# A nanobody against a helical face of a transcriptional regulator

An arginine projects from a helix of a transcriptional regulator from Eubacteriaceae, with a valine and a second arginine one turn before it and a glycine and a glutamine one turn after. Its side chain offers a partner several things at once: a positive charge, hydrogen bond donors and a long stem to pack against. This regulator is the target, and the binder is a nanobody.

Target sequence: MNESKKNILVRLNRIEGQIRGIQKMIENDEECKSVLTQLSAVKSALDSTSAIILDAHAKKCLRGIIDKDDEMDIEELMALMKKFLK

Starting nanobody: QVQLQESGGGLVQAGGSLRLSCAVSGSISNIEFMDWYRQAPGKQRELVASLSRDGITEYADSVKGRFTITRDNAKNTVYLQMNSLKPEDTAVYYCHADKKDPVDPKDYYLYWGQGTQVTVSS

Computed backbone of the complex, before any changes:
């Protein structure tokens, strides 16, 4: 779990830096195509990070079911998956 | 300024292999990440593989076990070894780098290569 959290944070810090880079591109009047290309890369990085977060949440939820914790965790997971499928 | 030059693309039969190279030149200090992205016709550019300064690698699920990113620091070159290629891997592959700003280290300078075409025939 600490390894997964560190990985998520590293990815988010990188995304923050890339967004700041896009801001510089816009400030410098760089071509729209170049800005949109970098935005597409940021979207891909966010999707990958979201998948890791969802995977970590799903594993916690499944462990809770096995340990007879709370069925509400399953419904929460399904709702999150439906949101991110769109 | 950082310049990225891809090479090694081409036409290959399904099941075959290719190795892409990205030669890195210019002011290469403070490069924190080297990546390969790909873009198929009509699709958004997607991350394929990433290599951090610390040597940590990351791969898209669709290529795990088949693709390997490596670095040769003596040649300032990053490689993408692509094995067991599928027609779905057909795309333009781009080298990408994040360079940390030496003055404001939370900021990144972003660099792209020109891309190299990989075509996998069935």
């Amino acid at each position: 779990m600490n390894e997964s959290k560190k990985n998520i944070l590293v990815r988010l810090n990188r995304i923050e830096g890339q967004i700041r880079g896009i801001q510089k591109m816009i400030e410098n009047d760089e071509e729209c195509k170049s800005v949109l290309t970098q935005l597409s890369a940021v979207k891909s990085a966010l999707d990958s990070t979201s998948a890791i977060i969802l995977d970590a949440h799903a594993k916690k939820c499944l462990r809770g079911i096995i340990d007879k914790d709370d069925e509400m965790d399953i419904e929460e997971l399904m709702a999150l998956m439906k949101k991110f499928l769109k | 300024q950082v310049q990225l030059q891809e090479s090694g693309g081409g036409l290959v039969q399904a099941g075959g292999s290719l190795r892409l190279s990205c030669a890195v030149s210019g002011s290469i200090s403070n490069i924190e990440f080297m990546d390969w992205y790909r873009q198929a016709p009509g699709k958004q550019r997607e991350l394929v593989a990433s290599l951090s300064r610390d040597g940590i690698t990351e791969y898209a699920d669709s290529v795990k076990g088949r693709f390997t990113i490596t670095r040769d620091n003596a040649k300032n070159t990053v490689y993408l070894q692509m094995n067991s290629l599928k027609p779905e891997d057909t795309a333009v592959y781009y080298c990408h780098a994040d360079k940390k700003d030496p003055v404001d280290p939370k900021d990144y300078y972003l660099y792209w290569g020109q891309g190299t075409q990989v075509t996998v025939s069935s």

All structures here are computed, as is the direction of every change in binding, and none has been checked by experiment. Each mutant is made from and compared with the best design so far, called the reference. Numbering is sequential along each chain and follows no antibody scheme.

## The nanobody's binding loops

The starting design, the first reference, cannot be placed reliably on the target, so what its residues touch is unknown. The first mutant combines Asp35→Phe in CDR1 with Asp101→Thr in CDR3. It is predicted to bind more weakly. Two negative charges go at once, and their effects cannot be separated.

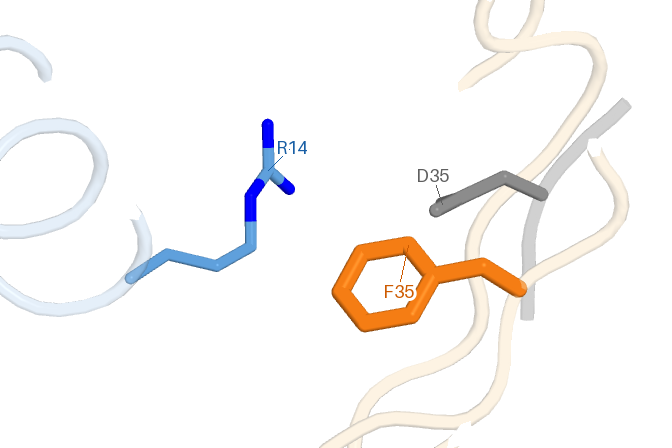
Asp35→Phe beside target Arg14, with the old side chain in gray, the new one in orange and the target in blue. In every panel, a dashed line is a polar contact in that particular model; only those that persist from model to model count as bonds in the text.

Asp35→Glu keeps the charge and lengthens the side chain by one carbon. This replacement is predicted to weaken binding. The placement stays uncertain, but charge alone seems not to satisfy this position.

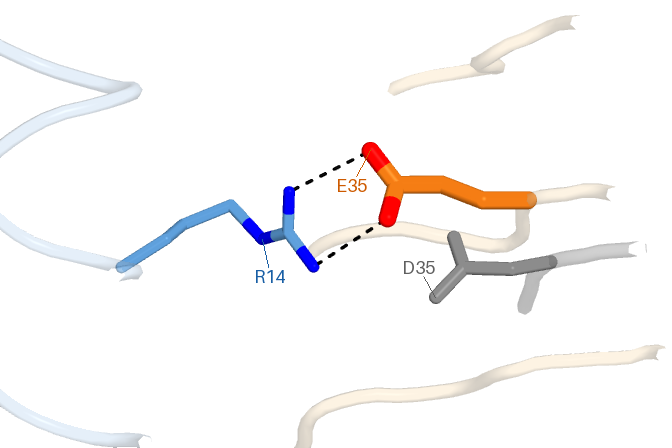
Asp35→Glu, with target Arg14.

In CDR2, Ser50→His exchanges a small hydroxyl side chain for a polar ring. Weaker binding is predicted, with no dependable contacts to explain it.

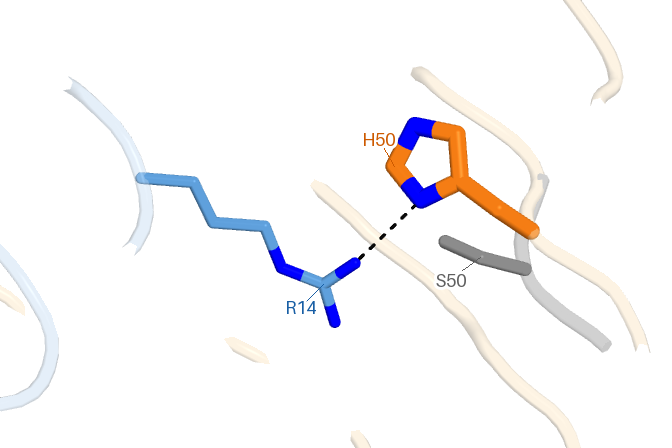
Ser50→His near target Arg14.

Asp35→Tyr puts a neutral aromatic ring in place of the carboxylate. The mutant is predicted to bind more weakly. With its orientation unresolved, either lost charge or added bulk could be responsible.

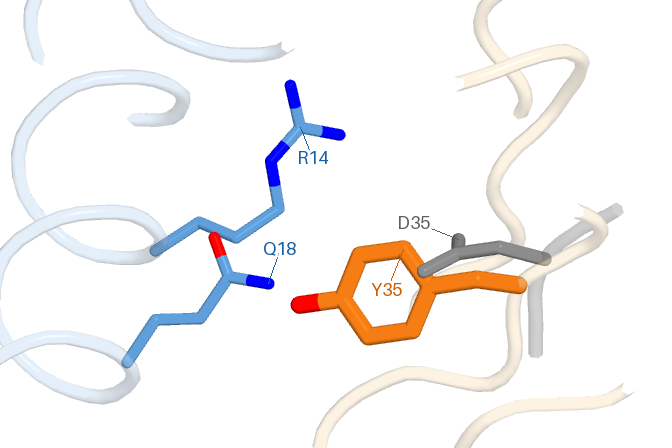
Asp35→Tyr, with target Arg14 and Gln18.

Phe33→Glu with Asp35→Thr removes a ring from CDR1 and moves the acid two positions along. Together they are predicted to weaken binding. No reliable complex emerges, and neither replacement can be blamed alone.

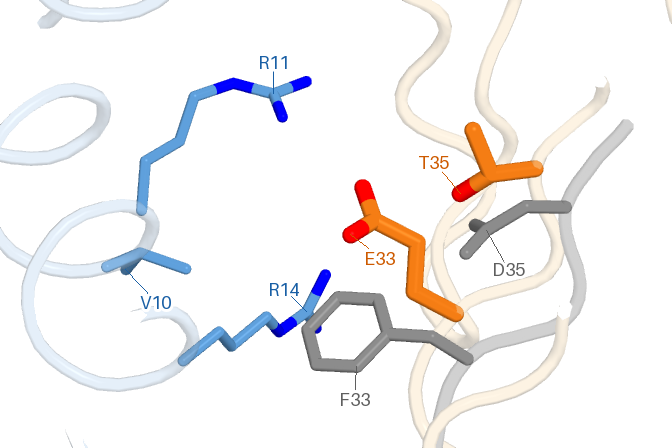
Phe33→Glu and Asp35→Thr, with target Val10, Arg11 and Arg14.

Another mutant pairs Phe33→Glu with Tyr108→Asn in CDR3. It is predicted to bind more weakly. Losing two aromatic surfaces is a plausible cause, although the geometry is too uncertain to show it.

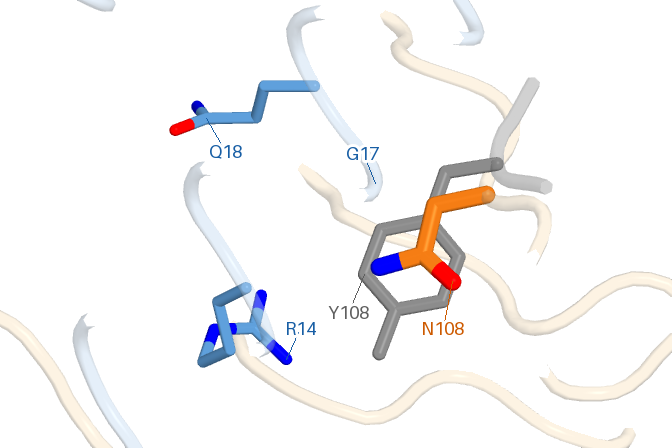
Tyr108→Asn, with target Arg14, Gly17 and Gln18.

## Position 50 in CDR2

Ser50→Lys introduces a long, positively charged side chain. The replacement is predicted to weaken binding. Its contacts are unknown, but a cation may be poorly suited to a helix rich in arginine.

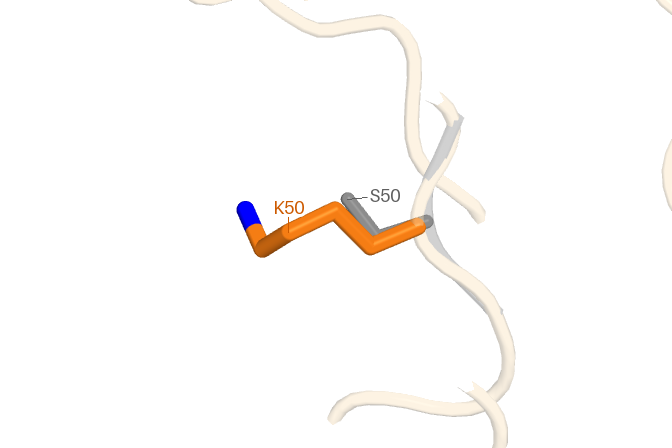
Ser50→Lys, with the old binder superimposed on the new pose.

Ser50→Thr keeps the hydroxyl and adds a methyl group. Predicted binding is essentially unchanged and the placement still unsettled, so the starting design remains the reference.

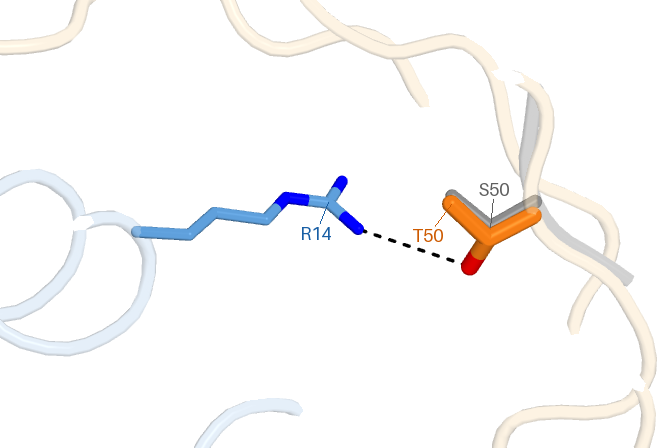
Ser50→Thr beside target Arg14.

Ser50→Tyr carries the hydroxyl out on a large aromatic ring. This mutant is predicted to bind more tightly and becomes the reference. The nanobody now takes up a defined position, with Tyr50 lying against target Val10, Arg11 and Arg14. The broad, neutral ring probably covers the valine and the arginine stems in a way that small serine and threonine, the more polar histidine and charged lysine cannot.

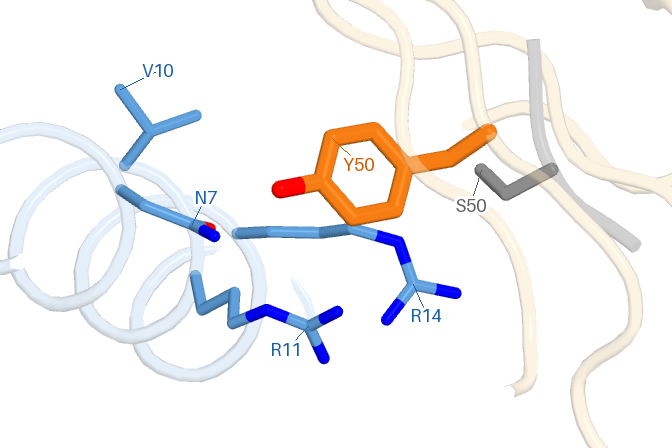
Ser50→Tyr among target Asn7, Val10, Arg11 and Arg14.

## Along the target helix toward Lys24

Tyr109→Asp, made with Tyr50 in place, alters a CDR3 residue that rests against target Lys24. It is predicted to weaken binding, and the complex loses its definition. An acid might pair with lysine, but here the ring's packing seems to be worth more.

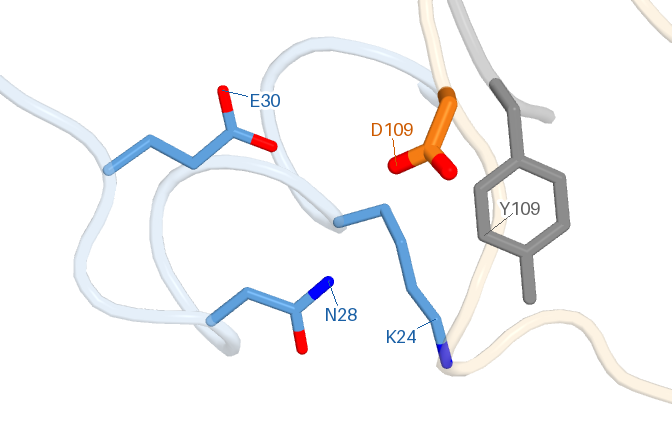
Tyr109→Asp overlaid on the reference pose, with target Lys24, Asn28 and Glu30.

Asp35→Leu puts a nonpolar side chain of similar shape where the reference forms a salt bridge with target Arg14. The mutant is predicted to bind far more weakly and cannot be placed with confidence. Taken with the earlier glutamate and tyrosine results, this suggests that position 35 needs both a negative charge and a short reach.

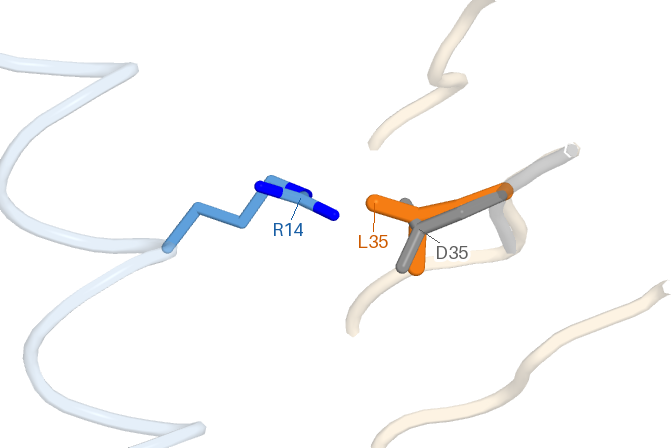
Asp35→Leu overlaid on the reference pose, with target Arg14.

Asp107→Glu lengthens a CDR3 acid that lies against target Lys24 and forms a salt bridge with it. Binding is predicted to weaken. The new contacts are uncertain, but the extra carbon may carry the carboxylate out of its best pairing geometry.

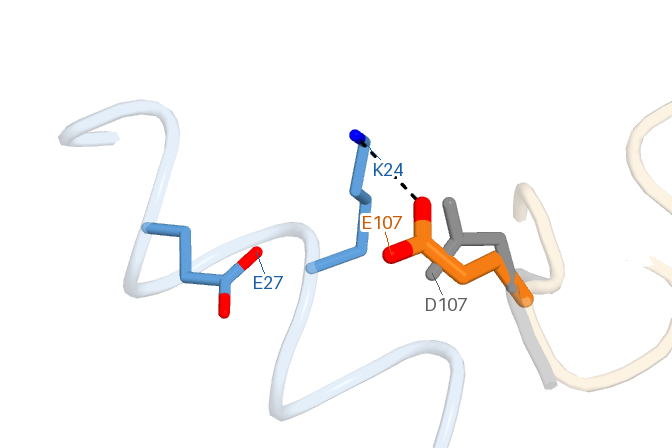
Asp107→Glu, with target Lys24 and Glu27.

Tyr108→Trp enlarges a ring that covers target Gly17 and Arg20. Predicted binding stays about level, and the reference keeps its tyrosine. Tryptophan meets the same residues, which suggests that either flat ring can use the space left open by glycine.

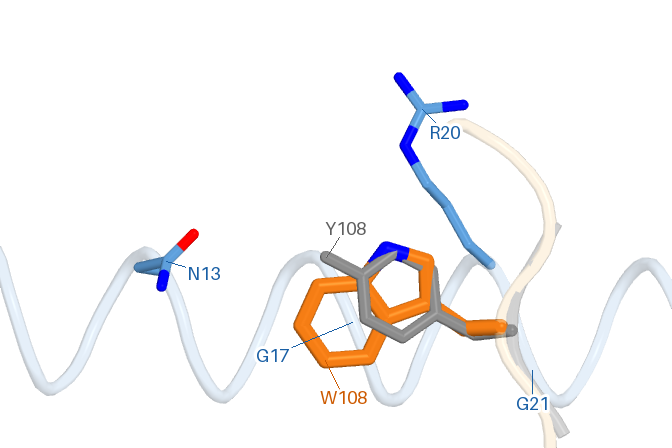
Tyr108→Trp, with target Asn13, Gly17, Arg20 and Gly21.

Tyr50→Arg with Leu110→Asp changes two patches: the tyrosine contacts target Val10, Arg11 and Arg14, and the leucine sits against target Gln18, Gly21 and Gln38. The pair is predicted to weaken binding greatly, leaving no trustworthy arrangement. Arg50 may be repelled by the target's arginines and Asp110 may be costly to bury, but their shares are unknown.

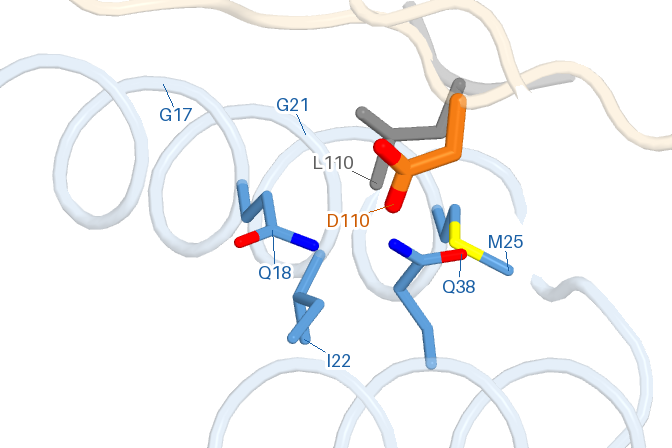
Leu110→Asp overlaid on the reference pose, with target Gly17, Gln18, Gly21, Ile22, Met25 and Gln38.

Tyr108→Asn, now on its own, substitutes a small amide for the ring over target Gly17 and Arg20. Much weaker binding is predicted, and the placement becomes unreliable. Since tryptophan is tolerated, the likely requirement is a broad aromatic face more than the tyrosine hydroxyl.

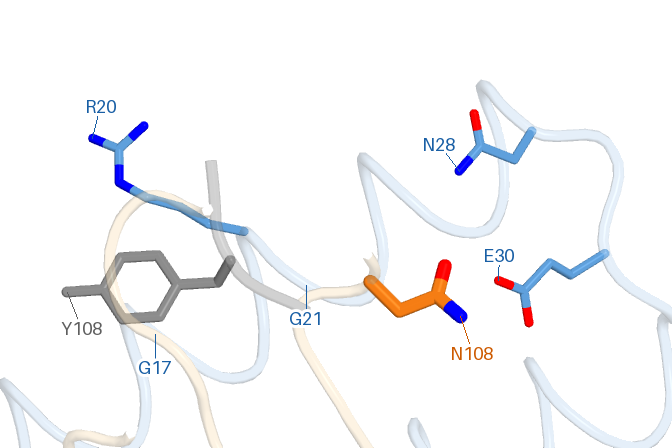
Tyr108→Asn overlaid on the reference pose, with target residues including Gly17, Arg20 and Gly21.

Leu110→Ile shifts the branch point of the side chain that meets target Gln18, Gly21 and Gln38. The mutant is predicted to bind more weakly, with no firm contacts to inspect. Because size and hydrophobicity hardly change, shape probably matters here.

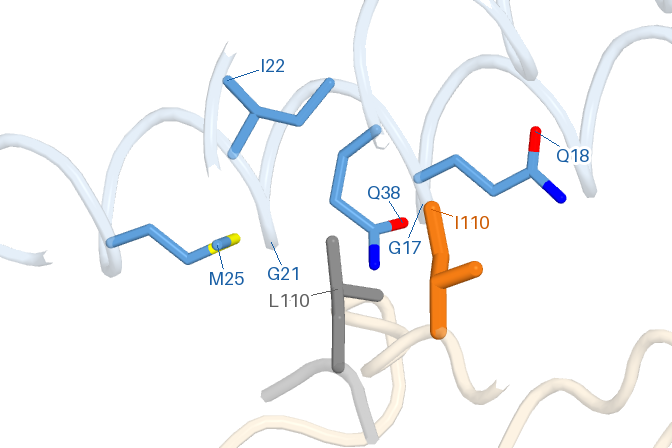
Leu110→Ile, with target Gly17, Gln18, Gly21, Ile22, Met25 and Gln38.

## Around target Arg11 and Gly17

Tyr59→Phe in CDR2 comes together with Asp98→Thr in CDR3. Tyr59 only grazes target Arg11, while Asp98 lightly brushes target Arg14, Gly17 and Gln18. The pair is predicted to strengthen binding, and both replacements enter the reference. Phe59 still makes only slight contact with Arg11, Thr98 settles against Gly17, and nanobody Lys106 loses its contact with target Arg20. Threonine may suit the glycine surface better than a carboxylate with no salt bridge to the target, but neither replacement is tested alone.

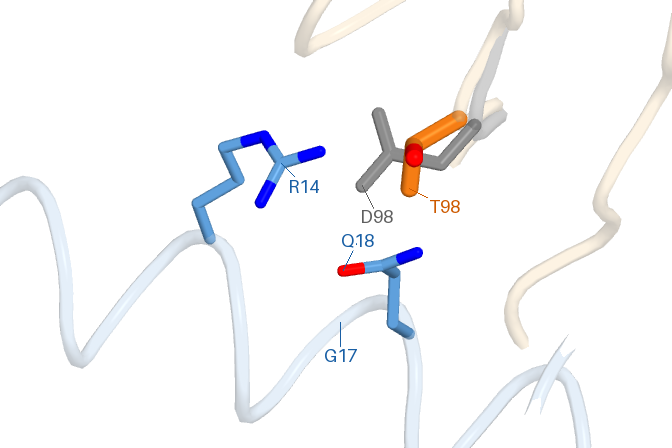
Asp98→Thr, with target Arg14, Gly17 and Gln18.

Glu58→Asp shortens a CDR2 acid that touches and hydrogen bonds to target Asn7 while forming a salt bridge with target Arg11. The mutant is predicted to bind more tightly and is carried forward as the reference. Asp58 gives up Asn7, keeps the salt bridge and now also packs against Arg11. A snugger fit to the arginine seems to outweigh the lost hydrogen bond.

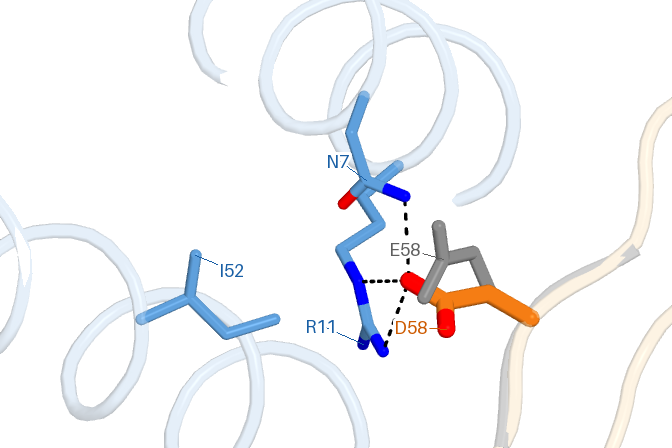
Glu58→Asp, with target Asn7, Arg11 and Ile52.

Tyr50→His puts a smaller, more polar ring in place of the one spanning target Val10, Arg11 and Arg14. It is predicted to weaken binding sharply. His50 reaches only Arg14, and nanobody Asp35 loses both its packing and its salt bridge with that arginine. Nanobody Phe33 trades target Val10 for Asn13, and nanobody Asp107 comes close to the like charge of target Glu27. These wider changes suggest that tyrosine helps hold the whole binding face in register.

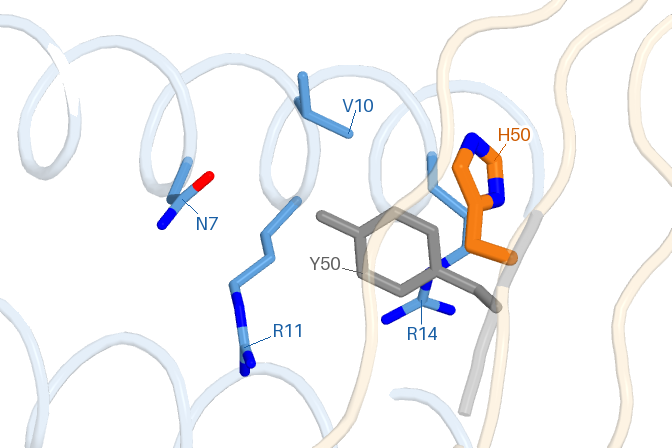
Tyr50→His among target Asn7, Val10, Arg11 and Arg14.

## The interface as a whole

The best design carries Ser50→Tyr, Glu58→Asp, Tyr59→Phe and Asp98→Thr. It is predicted to bind far more tightly than the starting nanobody, and its interface is modelled with moderate confidence.

Final nanobody: QVQLQESGGGLVQAGGSLRLSCAVSGSISNIEFMDWYRQAPGKQRELVAYLSRDGITDFADSVKGRFTITRDNAKNTVYLQMNSLKPEDTAVYYCHATKKDPVDPKDYYLYWGQGTQVTVSS

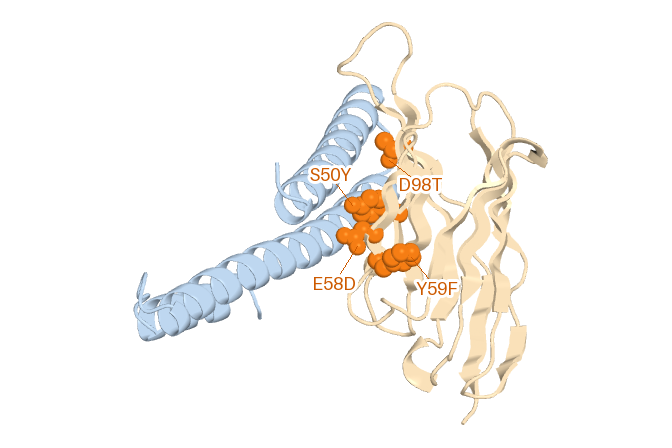
The final complex, with the target in pale blue, the nanobody in pale orange and side chains that differ from the start as orange spheres.

The predictions favor a binder that meets this target's positive charges with short acids: Asp35 for Arg14, Asp58 for Arg11 and Asp107 for Lys24. They also favor aromatic rings along the same helix, with Tyr50 across target Val10, Arg11 and Arg14, tyrosine or tryptophan at 108 over target Gly17 and Arg20, and Tyr109 against target Lys24. Leucine is preferred at 110, beside target Gly21, while Phe59 and Thr98 are supported only as a pair. In the model, nanobody framework residues including Tyr37, Leu47 and Trp112 extend the interface to target Thr37 through Ala45, although no mutant tests them.

The changes to avoid, by the same predictions, are lengthening any of the three aspartates to glutamate, removing the charge at 35, placing a small residue, histidine or lysine at 50, exchanging the rings at 108 and 109 for small polar groups, and moving the branch of Leu110.